The target is a Streptomyces nucleotide-binding protein, annotated as truncated by insertion of ISSav4C.

Target sequence: MLKEIATRFRTREVRSGQVLFEAGQPVTEAYVIAHGRFTRYTAGKYGEEETIGVVTDGDQMGDEAIGQSDPLWLSSVRAETAGVVLVLPWDVVTEFTERVPSLAAHLVGLR

Starting antibody Fv, numbered sequentially along each chain: VH: DVKLVESGGGLVKPGGSLKLSCAASGFTFSDYYMSWVRQTPEKRLEWVAIIGFEGIDIYYSDSVKGRFTISRDNAKNTLYLQMSSLKSEDTAMYYCTRERNDKRPTYAFDYWGQGTSVTVSS VL: DIQMTQSPASLSASVGETVTITCRASGNVHKKLAWYQQKQGKSPQLLVYNAKNLADGVPSRFSGSGSGTQYSLKINSLQPEDFGSYYCQHGYFYSFTFGGGTKLEIK

This is the structural model for those sequences.
Amino acid sequence: MLKEIATRFRTREVRSGQVLFEAGQPVTEAYVIAHGRFTRYTAGKYGEEETIGVVTDGDQMGDEAIGQSDPLWLSSVRAETAGVVLVLPWDVVTEFTERVPSLAAHLVGLR
Amino acid sequence: DVKLVESGGGLVKPGGSLKLSCAASGFTFSDYYMSWVRQTPEKRLEWVAIIGFEGIDIYYSDSVKGRFTISRDNAKNTLYLQMSSLKSEDTAMYYCTRERNDKRPTYAFDYWGQGTSVTVSS
Amino acid sequence: DIQMTQSPASLSASVGETVTITCRASGNVHKKLAWYQQKQGKSPQLLVYNAKNLADGVPSRFSGSGSGTQYSLKINSLQPEDFGSYYCQHGYFYSFTFGGGTKLEIK
């Protein structure tokens, strides 16, 4: 099971300043950071940023949307360094959580 | 001005090899994913391969996987496509393309070269 | 792989008319859909990306719309330079597929 999930990840290179996702956009993929430093933030009305935190190697994003109908990102994430992320399409996340309910419960519990 | 100039096309027999090149200018080459897209004689557009900023992220269409190799040389601002085990269905105009980068992947190609023609004739 | 069904394959219209070209995907492409124009003897040119964002320099008479599996390109008030071929393309997760194309001809 873990090996099958691992084969479904795709890599994506990122550059400093590159945005992974923005608040309010649909969750269409989940991420695991393989390498890099990223800022999690919210955008203000006039373009101001409010930093929420830093995410880095091994952190995952999108697991919080598991089980939600038409989930949206609650915050934005931008690369502060060059790096690599592992990307899992949301259709694949749904497929695996439906096949393995214990995996879905585990991922939700890890939040 | 952004320019993409392909070269290296030609006539080749089935099973043969060719190496295509694409010279890029007018933009910071290493800031962009680069791709090859081909157009068949029937005017169908077919994606071939894509390569990330530093050549870590590489994907191929199933029709060329194992036969074609995409590469880039950021010091020379050049994209390559090494084609091997060529088949008649590889006959096409080959375009060098750049993925539009709005700080996020767009999966769309905003600049295309004029193409180089590859004919695989049995 | 996601299949792209583009319709119509051929379309005749007069200058000043409004036309719509459609593209249907066999699965959800999450608005990662682009439209291209190709004039005779030229390379394709990007018109629309992310389903509805106009590329640089594209006239506002072009508009894209859609979500999920259904997408459209609308051309208001056709101009002589708009005749040519049009292609849709999805690219979500580097699984790129083009539609079969629509040839737009002057009536």

All structures and binding effects described here are computed rather than measured.

The first variant combines heavy-chain Glu54Ser with light-chain Tyr92Phe, and predicted binding is greatly improved. Ser54 gives up a salt bridge to target Arg15 but adds a side-chain hydrogen bond to target Glu13, plausibly a better neighbor for a hydroxyl than for another acid. Phe92 trades a hydrogen bond to the backbone of target Thr28 for packing against Thr28, Glu29 and Pro89. Either replacement could be responsible, and both enter the template, the best design so far.

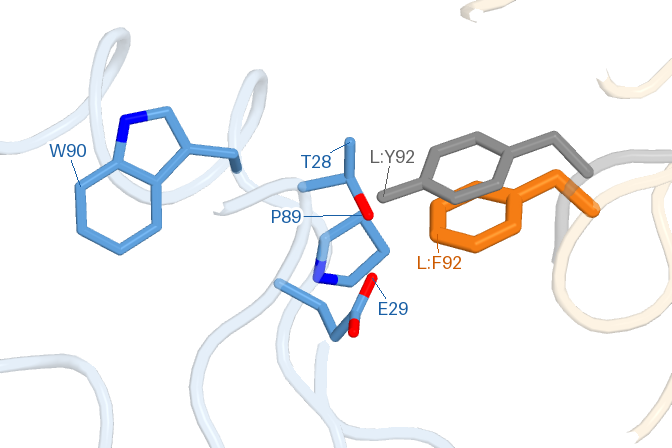
Light-chain Tyr92Phe beside target Thr28, Glu29 and Pro89, with the old side chain gray, the new one orange and the target's residues blue. Dashes in these pictures mark polar contacts in a single prediction; some don't hold up in repeat predictions, and the text doesn't count them.

With heavy-chain Arg104Val and light-chain Lys32Glu/Phe92Tyr, predicted binding is reduced. Arg104, in CDR-H3, lies against target Val19 and hydrogen-bonds to Gln25, whereas valine settles among target Arg12, Val14, Gln18 and Leu20. Tyr92 loses the packing on target Thr28 and Glu29, and light-chain position 32 only grazes the target with either charge. The new contacts apparently do not repay those lost.

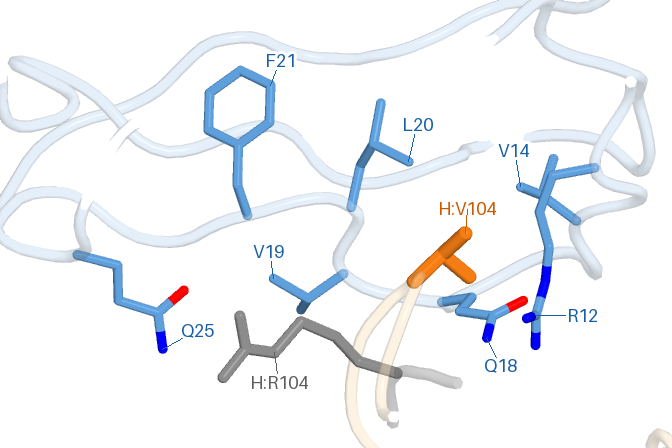
Heavy-chain Arg104Val with target Arg12, Val14, Gln18, Val19, Leu20 and Gln25.

Heavy-chain Asp31Thr/Tyr59His is inferior to the template by the score. Thr31 keeps the backbone hydrogen bond to target Arg15 but lacks aspartate's packing and complementary charge. Tyr59 rests on target Arg10 and hydrogen-bonds to the Thr11 backbone, and the shorter histidine does neither.

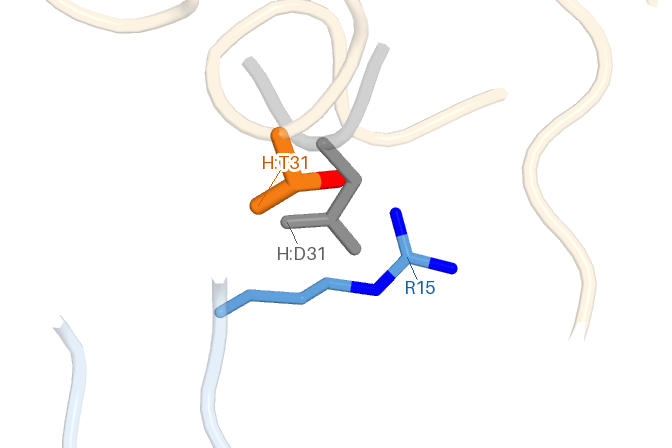
Heavy-chain Asp31Thr beside target Arg15.

Light-chain Phe92Leu/Phe93Trp, in CDR-L3, improves predicted binding. Leu92 makes no lasting contact where phenylalanine packed. Trp93, however, spreads over target Arg12, Glu29, Val87 and Pro89 and hydrogen-bonds to Glu29, while light-chain Tyr94 takes over the packing on target Arg10. Tryptophan offers both a broad ring and an NH donor, which probably suits this mix of greasy and charged residues. Both replacements are carried forward.

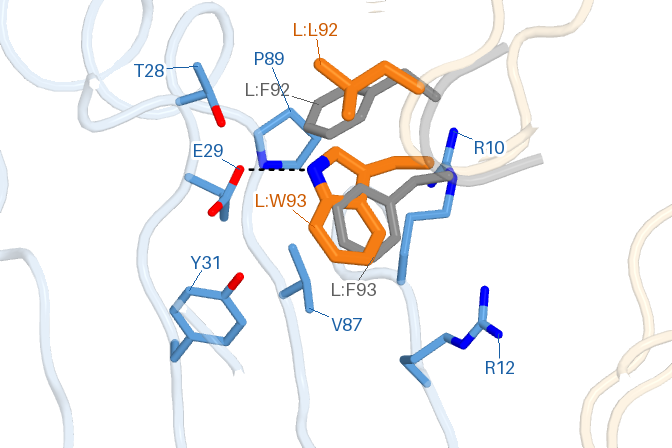
Light-chain Phe92Leu/Phe93Trp with target Arg10, Arg12, Thr28, Glu29, Val87 and Pro89.

Pairing heavy-chain Pro105Trp with light-chain Trp93Ser sharply reduces predicted binding. Ser93 still hydrogen-bonds to target Glu29 but leaves Arg12 and Val87 behind. Trp105 touches more of the target than proline, which rests only on Arg12, yet heavy-chain Asn101 and Asp102 lose their hydrogen bonds to target Gln18. A bulky ring in place of a rigid proline may disturb the shape of CDR-H3.

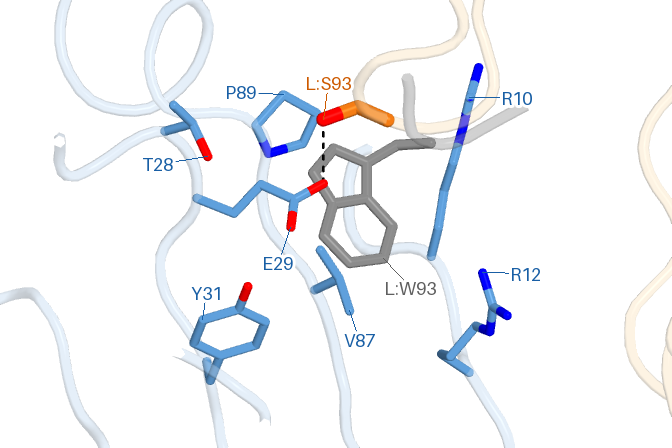
Light-chain Trp93Ser with target Arg10, Arg12, Glu29, Val87 and Pro89.

Heavy-chain Asn101Glu with light-chain Trp93Ile is far inferior by the score. Glu101 keeps a hydrogen bond to target Gln18 and forms salt bridges with Arg12 and Arg15. Ile93 packs on target Arg10, Val87 and Pro89 but cannot hydrogen-bond to Glu29, and light-chain Tyr94 loses its hold on target Arg10 and Thr11. New salt bridges do not guarantee a better interface.

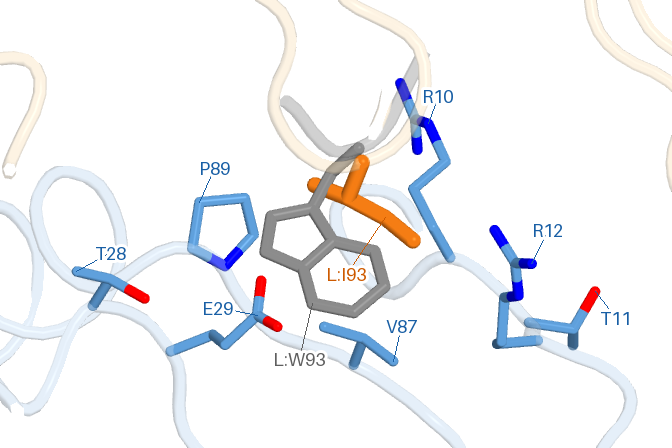
Light-chain Trp93Ile with target Arg10, Thr11, Glu29, Val87 and Pro89.

Predicted binding is also strongly reduced by heavy-chain Asn101Glu/Tyr107Trp with light-chain Trp93Ile. Trp107 packs on target Arg12, which tyrosine only brushes, and Glu101 again pairs with target Arg15. Ile93 now contacts Arg12 alone. As in the previous variant, heavy-chain Asp102 loses its backbone hydrogen bond to target Gln18, and the extra ring does not rescue the combination.

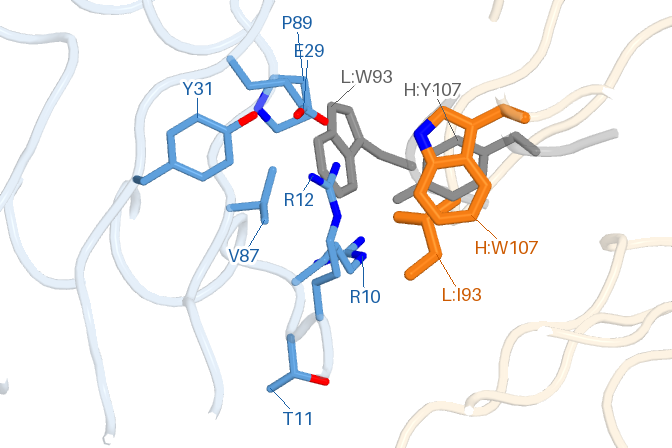
Light-chain Trp93Ile and heavy-chain Tyr107Trp with target Arg12, Glu29, Val87 and Pro89.

Heavy-chain Phe53Lys/Pro105Glu scores far below the template. No reliable binding pose emerges, so only the old contacts can guide us. Phe53, in CDR-H2, lies along target Glu13, Val14 and Arg15, and Pro105 rests on target Arg12. Exchanging both nonpolar rings for flexible, charged side chains may remove packing that positions the antibody.

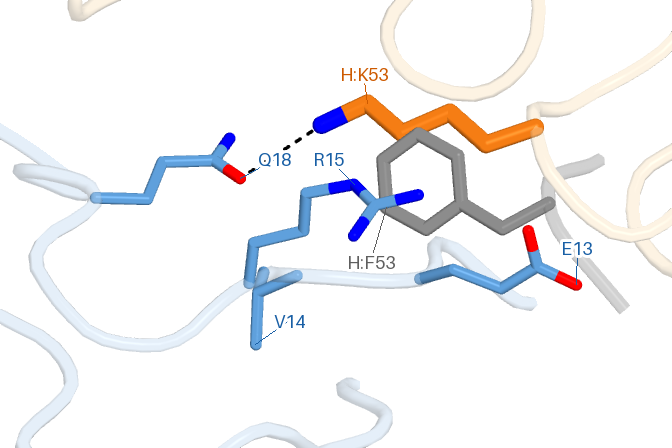
Heavy-chain Phe53Lys with target Glu13, Val14 and Arg15.

For heavy-chain Tyr33Asp with light-chain Trp93Phe, predicted binding is greatly reduced, and the pose is again uncertain. Tyr33 packs on target Arg12 and Glu13 and hydrogen-bonds to the Glu13 backbone; aspartate would be shorter and bring like charge toward that glutamate. Phe93 cannot donate tryptophan's hydrogen bond, but it was present in earlier templates, so suspicion falls more on Asp33.

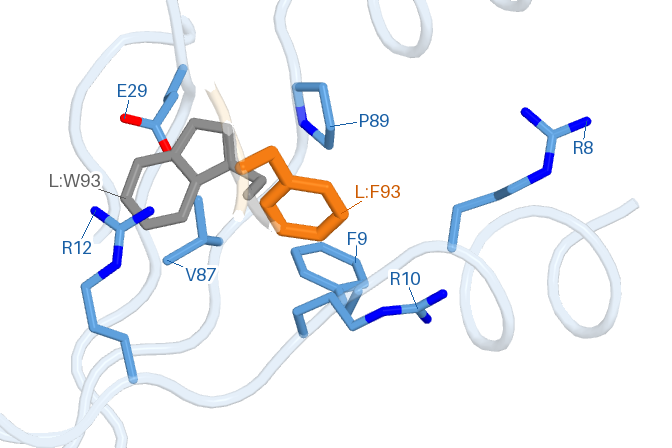
Light-chain Trp93Phe with target Arg10, Arg12, Glu29, Val87 and Pro89.

Heavy-chain Ile56Lys/Tyr107Trp with light-chain Leu92Phe is superior by the score. Phe92 restores packing on target Thr28, and neighboring Trp93 gains target Arg10 while releasing Pro89. The heavy-chain changes show little: Lys56 has no steady contact where isoleucine grazed target Glu13, and Trp107, like tyrosine, only skims target Arg12. The restored ring is the most visible explanation, though its effect is not isolated. All three replacements join the template.

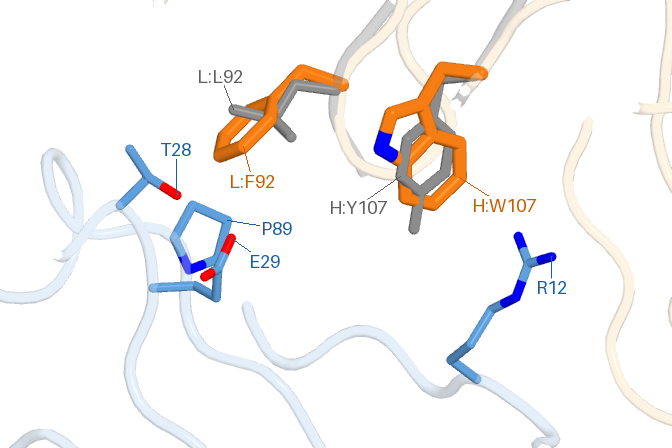
Light-chain Leu92Phe and heavy-chain Tyr107Trp with target Arg12, Thr28, Glu29 and Pro89.

Heavy-chain Asp102Thr/Lys103Arg brings a large reduction in predicted binding. Arg103 preserves the backbone pairing with target Val19, but it loses lysine's salt bridge to Glu22 and sits close to the positive target Arg78. Thr102 drops the backbone hydrogen bond to target Gln18, and heavy-chain Arg104 shifts from target Val19 to Glu22. Even a charge-conserving swap may be a poor fit here.

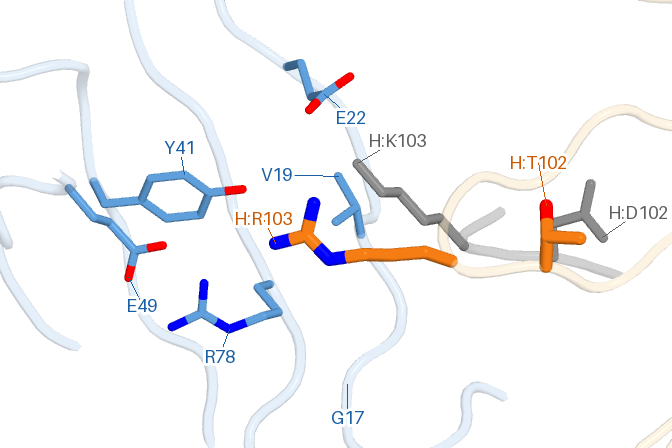
Heavy-chain Asp102Thr/Lys103Arg with target Val19, Glu22 and Arg78.

The score places heavy-chain Phe53Tyr/Asn101Ser far behind the template. Tyr53 keeps phenylalanine's packing and adds a hydrogen bond to target Gln18, but the shorter Ser101 and its neighbor Asp102 both lose theirs to that residue. Light-chain Trp93 also lets go of target Glu29. Gln18 may be better held from CDR-H3.

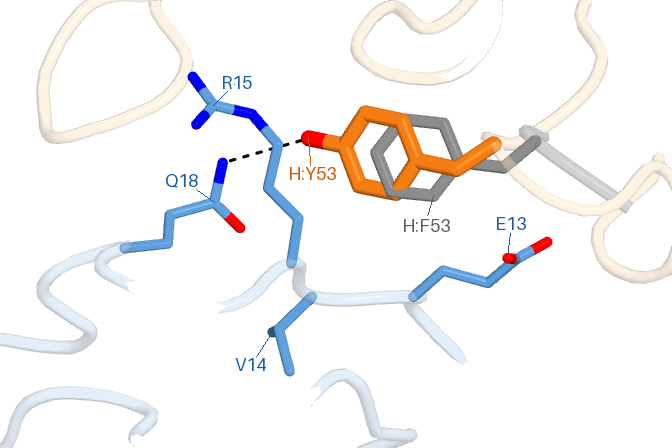
Heavy-chain Phe53Tyr with target Glu13, Val14, Arg15 and Gln18.

With heavy-chain Asp31Asn/Pro105Arg, predicted binding is much reduced and no dependable pose is found. Asn31 removes a negative charge beside target Arg15, while Arg105 puts a positive one where proline rested on target Arg12. Both look electrostatically unfavorable, though there are no new contacts to confirm this.

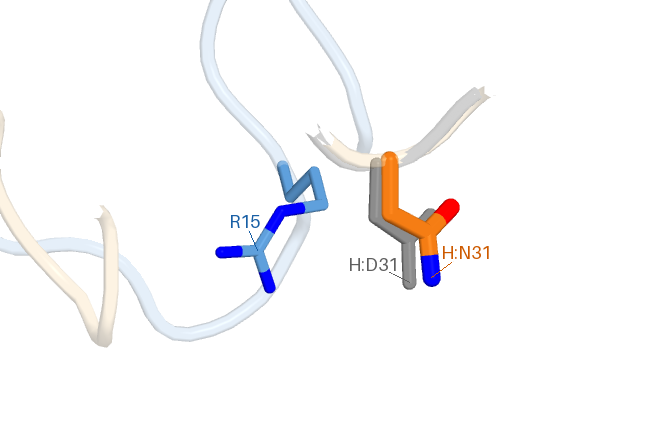
Heavy-chain Asp31Asn beside target Arg15, with the variant laid onto the earlier design's pose.

Heavy-chain Ser54Glu/Asp57Thr with light-chain Trp93Tyr reduces predicted binding. Glu54 loses serine's side-chain hydrogen bond to target Glu13, although Thr57 keeps aspartate's bond to target Thr11 and adds others with Glu13. Tyr93 reaches the backbone of target Arg8 but abandons Arg12, Glu29 and Tyr31. Target Arg12 also loses its salt bridge with heavy-chain Glu99, so losses around that arginine may outweigh the gains.

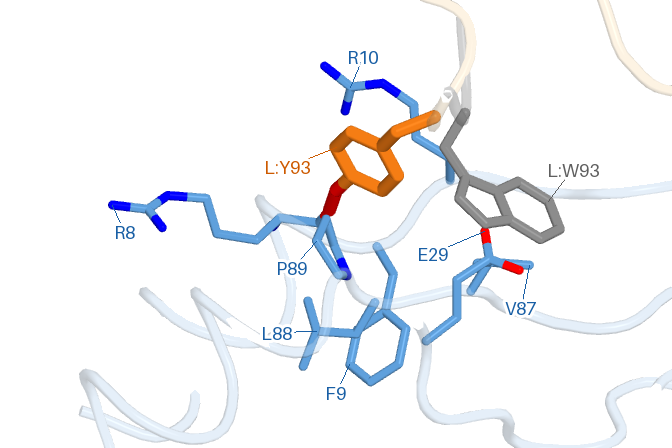
Light-chain Trp93Tyr with target Arg8, Arg10, Glu29, Val87 and Pro89.

Combining heavy-chain Ser54Asn and light-chain Trp93Leu gives an inferior design by the score. Asn54 still hydrogen-bonds to target Glu13, but no longer through its own backbone, and heavy-chain Tyr59 loses its bonds to target Thr11. Leu93 packs on target Arg10, Val87 and Pro89 while missing Arg12, Glu29 and Tyr31. A nonpolar side chain seems to do only part of tryptophan's job.

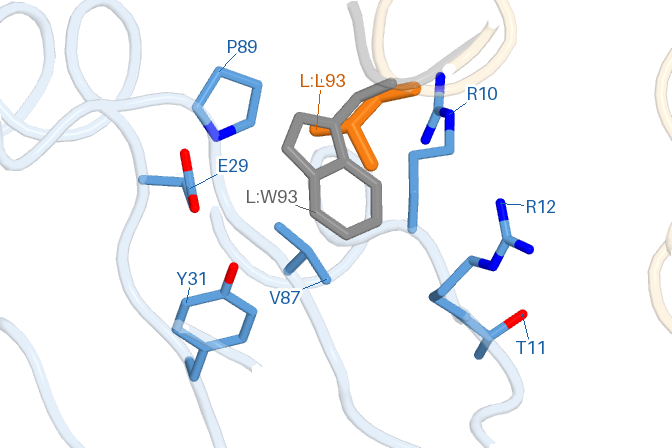
Light-chain Trp93Leu with target Arg10, Arg12, Glu29, Tyr31, Val87 and Pro89.

Predicted binding falls steeply with heavy-chain Phe53Met/Tyr59Arg. Met53 retains target Glu13 and Val14 but loses Arg15. Arg59 hardly meets target Thr11, giving up tyrosine's hydrogen bonds there and its packing on target Arg10, which may repel it. Heavy-chain Asp57 also loses its bond to Thr11, leaving CDR-H2 more loosely seated on this strand.

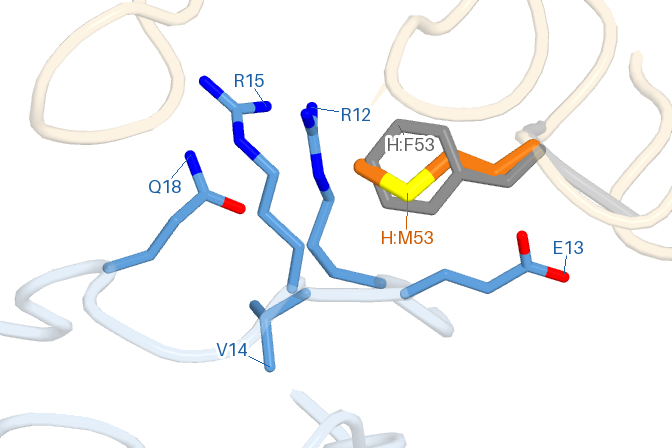
Heavy-chain Phe53Met with target Glu13, Val14 and Arg15.

Heavy-chain Tyr59Phe with light-chain Tyr94His is inferior by the score. Phe59 still packs on target Arg10 but, lacking a hydroxyl, makes no hydrogen bonds to Thr11. His94 keeps its bond to the target Thr11 backbone while its packing moves from Arg10 to Arg12. The missing hydroxyl is a plausible cost, though histidine may share the blame.

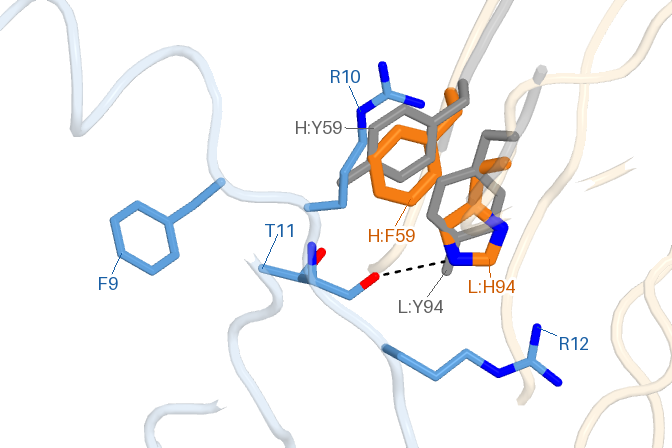
Heavy-chain Tyr59Phe and light-chain Tyr94His with target Arg10, Thr11 and Arg12.

Heavy-chain Arg104Ile/Trp107Tyr reduces predicted binding. Ile104 packs on target Val19 and Glu22 but, like valine earlier, loses arginine's hydrogen bond to Gln25, and heavy-chain Asp102 releases target Gln18. Position 107 stays at the margin with either ring. Arginine's long chain and polar tip appear to suit this spot better than a branched hydrocarbon.

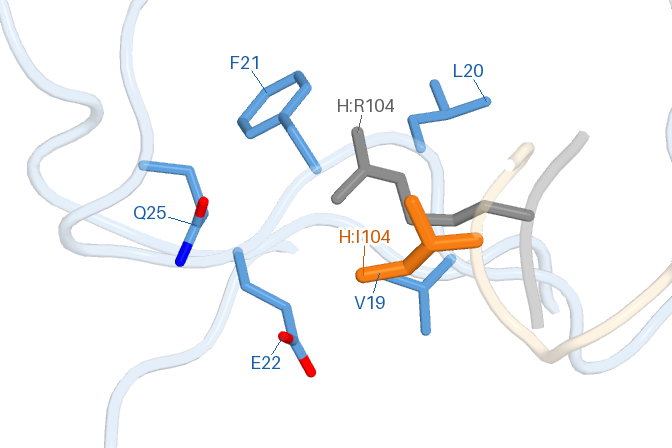
Heavy-chain Arg104Ile with target Val19, Glu22 and Gln25.

The best design overall carries heavy-chain Glu54Ser/Ile56Lys/Tyr107Trp and light-chain Tyr92Phe/Phe93Trp. Its predicted binding is greatly improved over the start, and its interface is modelled with confidence.

Final sequence: VH: DVKLVESGGGLVKPGGSLKLSCAASGFTFSDYYMSWVRQTPEKRLEWVAIIGFSGKDIYYSDSVKGRFTISRDNAKNTLYLQMSSLKSEDTAMYYCTRERNDKRPTWAFDYWGQGTSVTVSS VL: DIQMTQSPASLSASVGETVTITCRASGNVHKKLAWYQQKQGKSPQLLVYNAKNLADGVPSRFSGSGSGTQYSLKINSLQPEDFGSYYCQHGFWYSFTFGGGTKLEIK

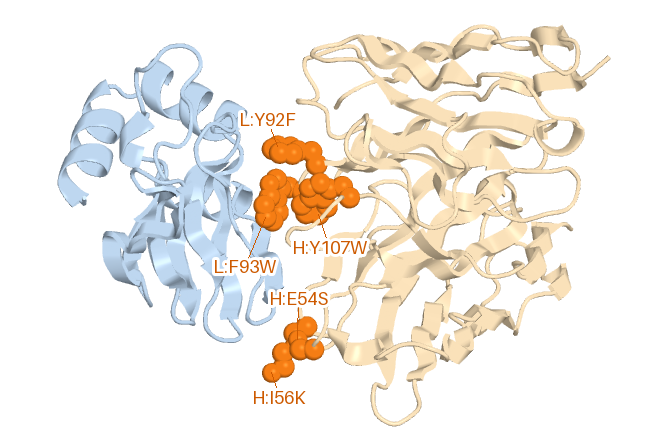
The whole final complex, with the target pale blue, the antibody pale orange and side chains that differ from the start as orange spheres.

The predictions favor a binder that lines the target's Arg10 to Arg15 stretch with rings and hydrogen-bonding groups. On the heavy chain, that means Tyr33 against target Arg12 and Glu13, Phe53 along Glu13 to Arg15, a small hydroxyl at position 54 for Glu13, and Asp57 and Tyr59 at Thr11. Heavy-chain Asp31 and Glu99 face target Arg15 and Arg12. In CDR-H3, the favored set is Asn101 and Asp102 holding target Gln18, Lys103 at Val19 and Glu22, Arg104 reaching Gln25, and a compact Pro105 on Arg12.

On the light chain, the predictions favor Trp93, which covers target Arg10, Arg12, Tyr31 and Val87 while hydrogen-bonding to Glu29. It is flanked by Phe92 on target Thr28 and Tyr94 at Arg10 and Thr11. Heavy-chain positions 56 and 107 show little direct contact, so their preferences are less clear.

The predictions argue against shrinking light-chain Trp93, replacing heavy-chain Pro105, loosening the grip on target Thr11 or Gln18, and placing like charges near the target's arginines or Glu13. Because every variant changes several residues, these preferences are inferences from combinations, and the firmest are those that recur.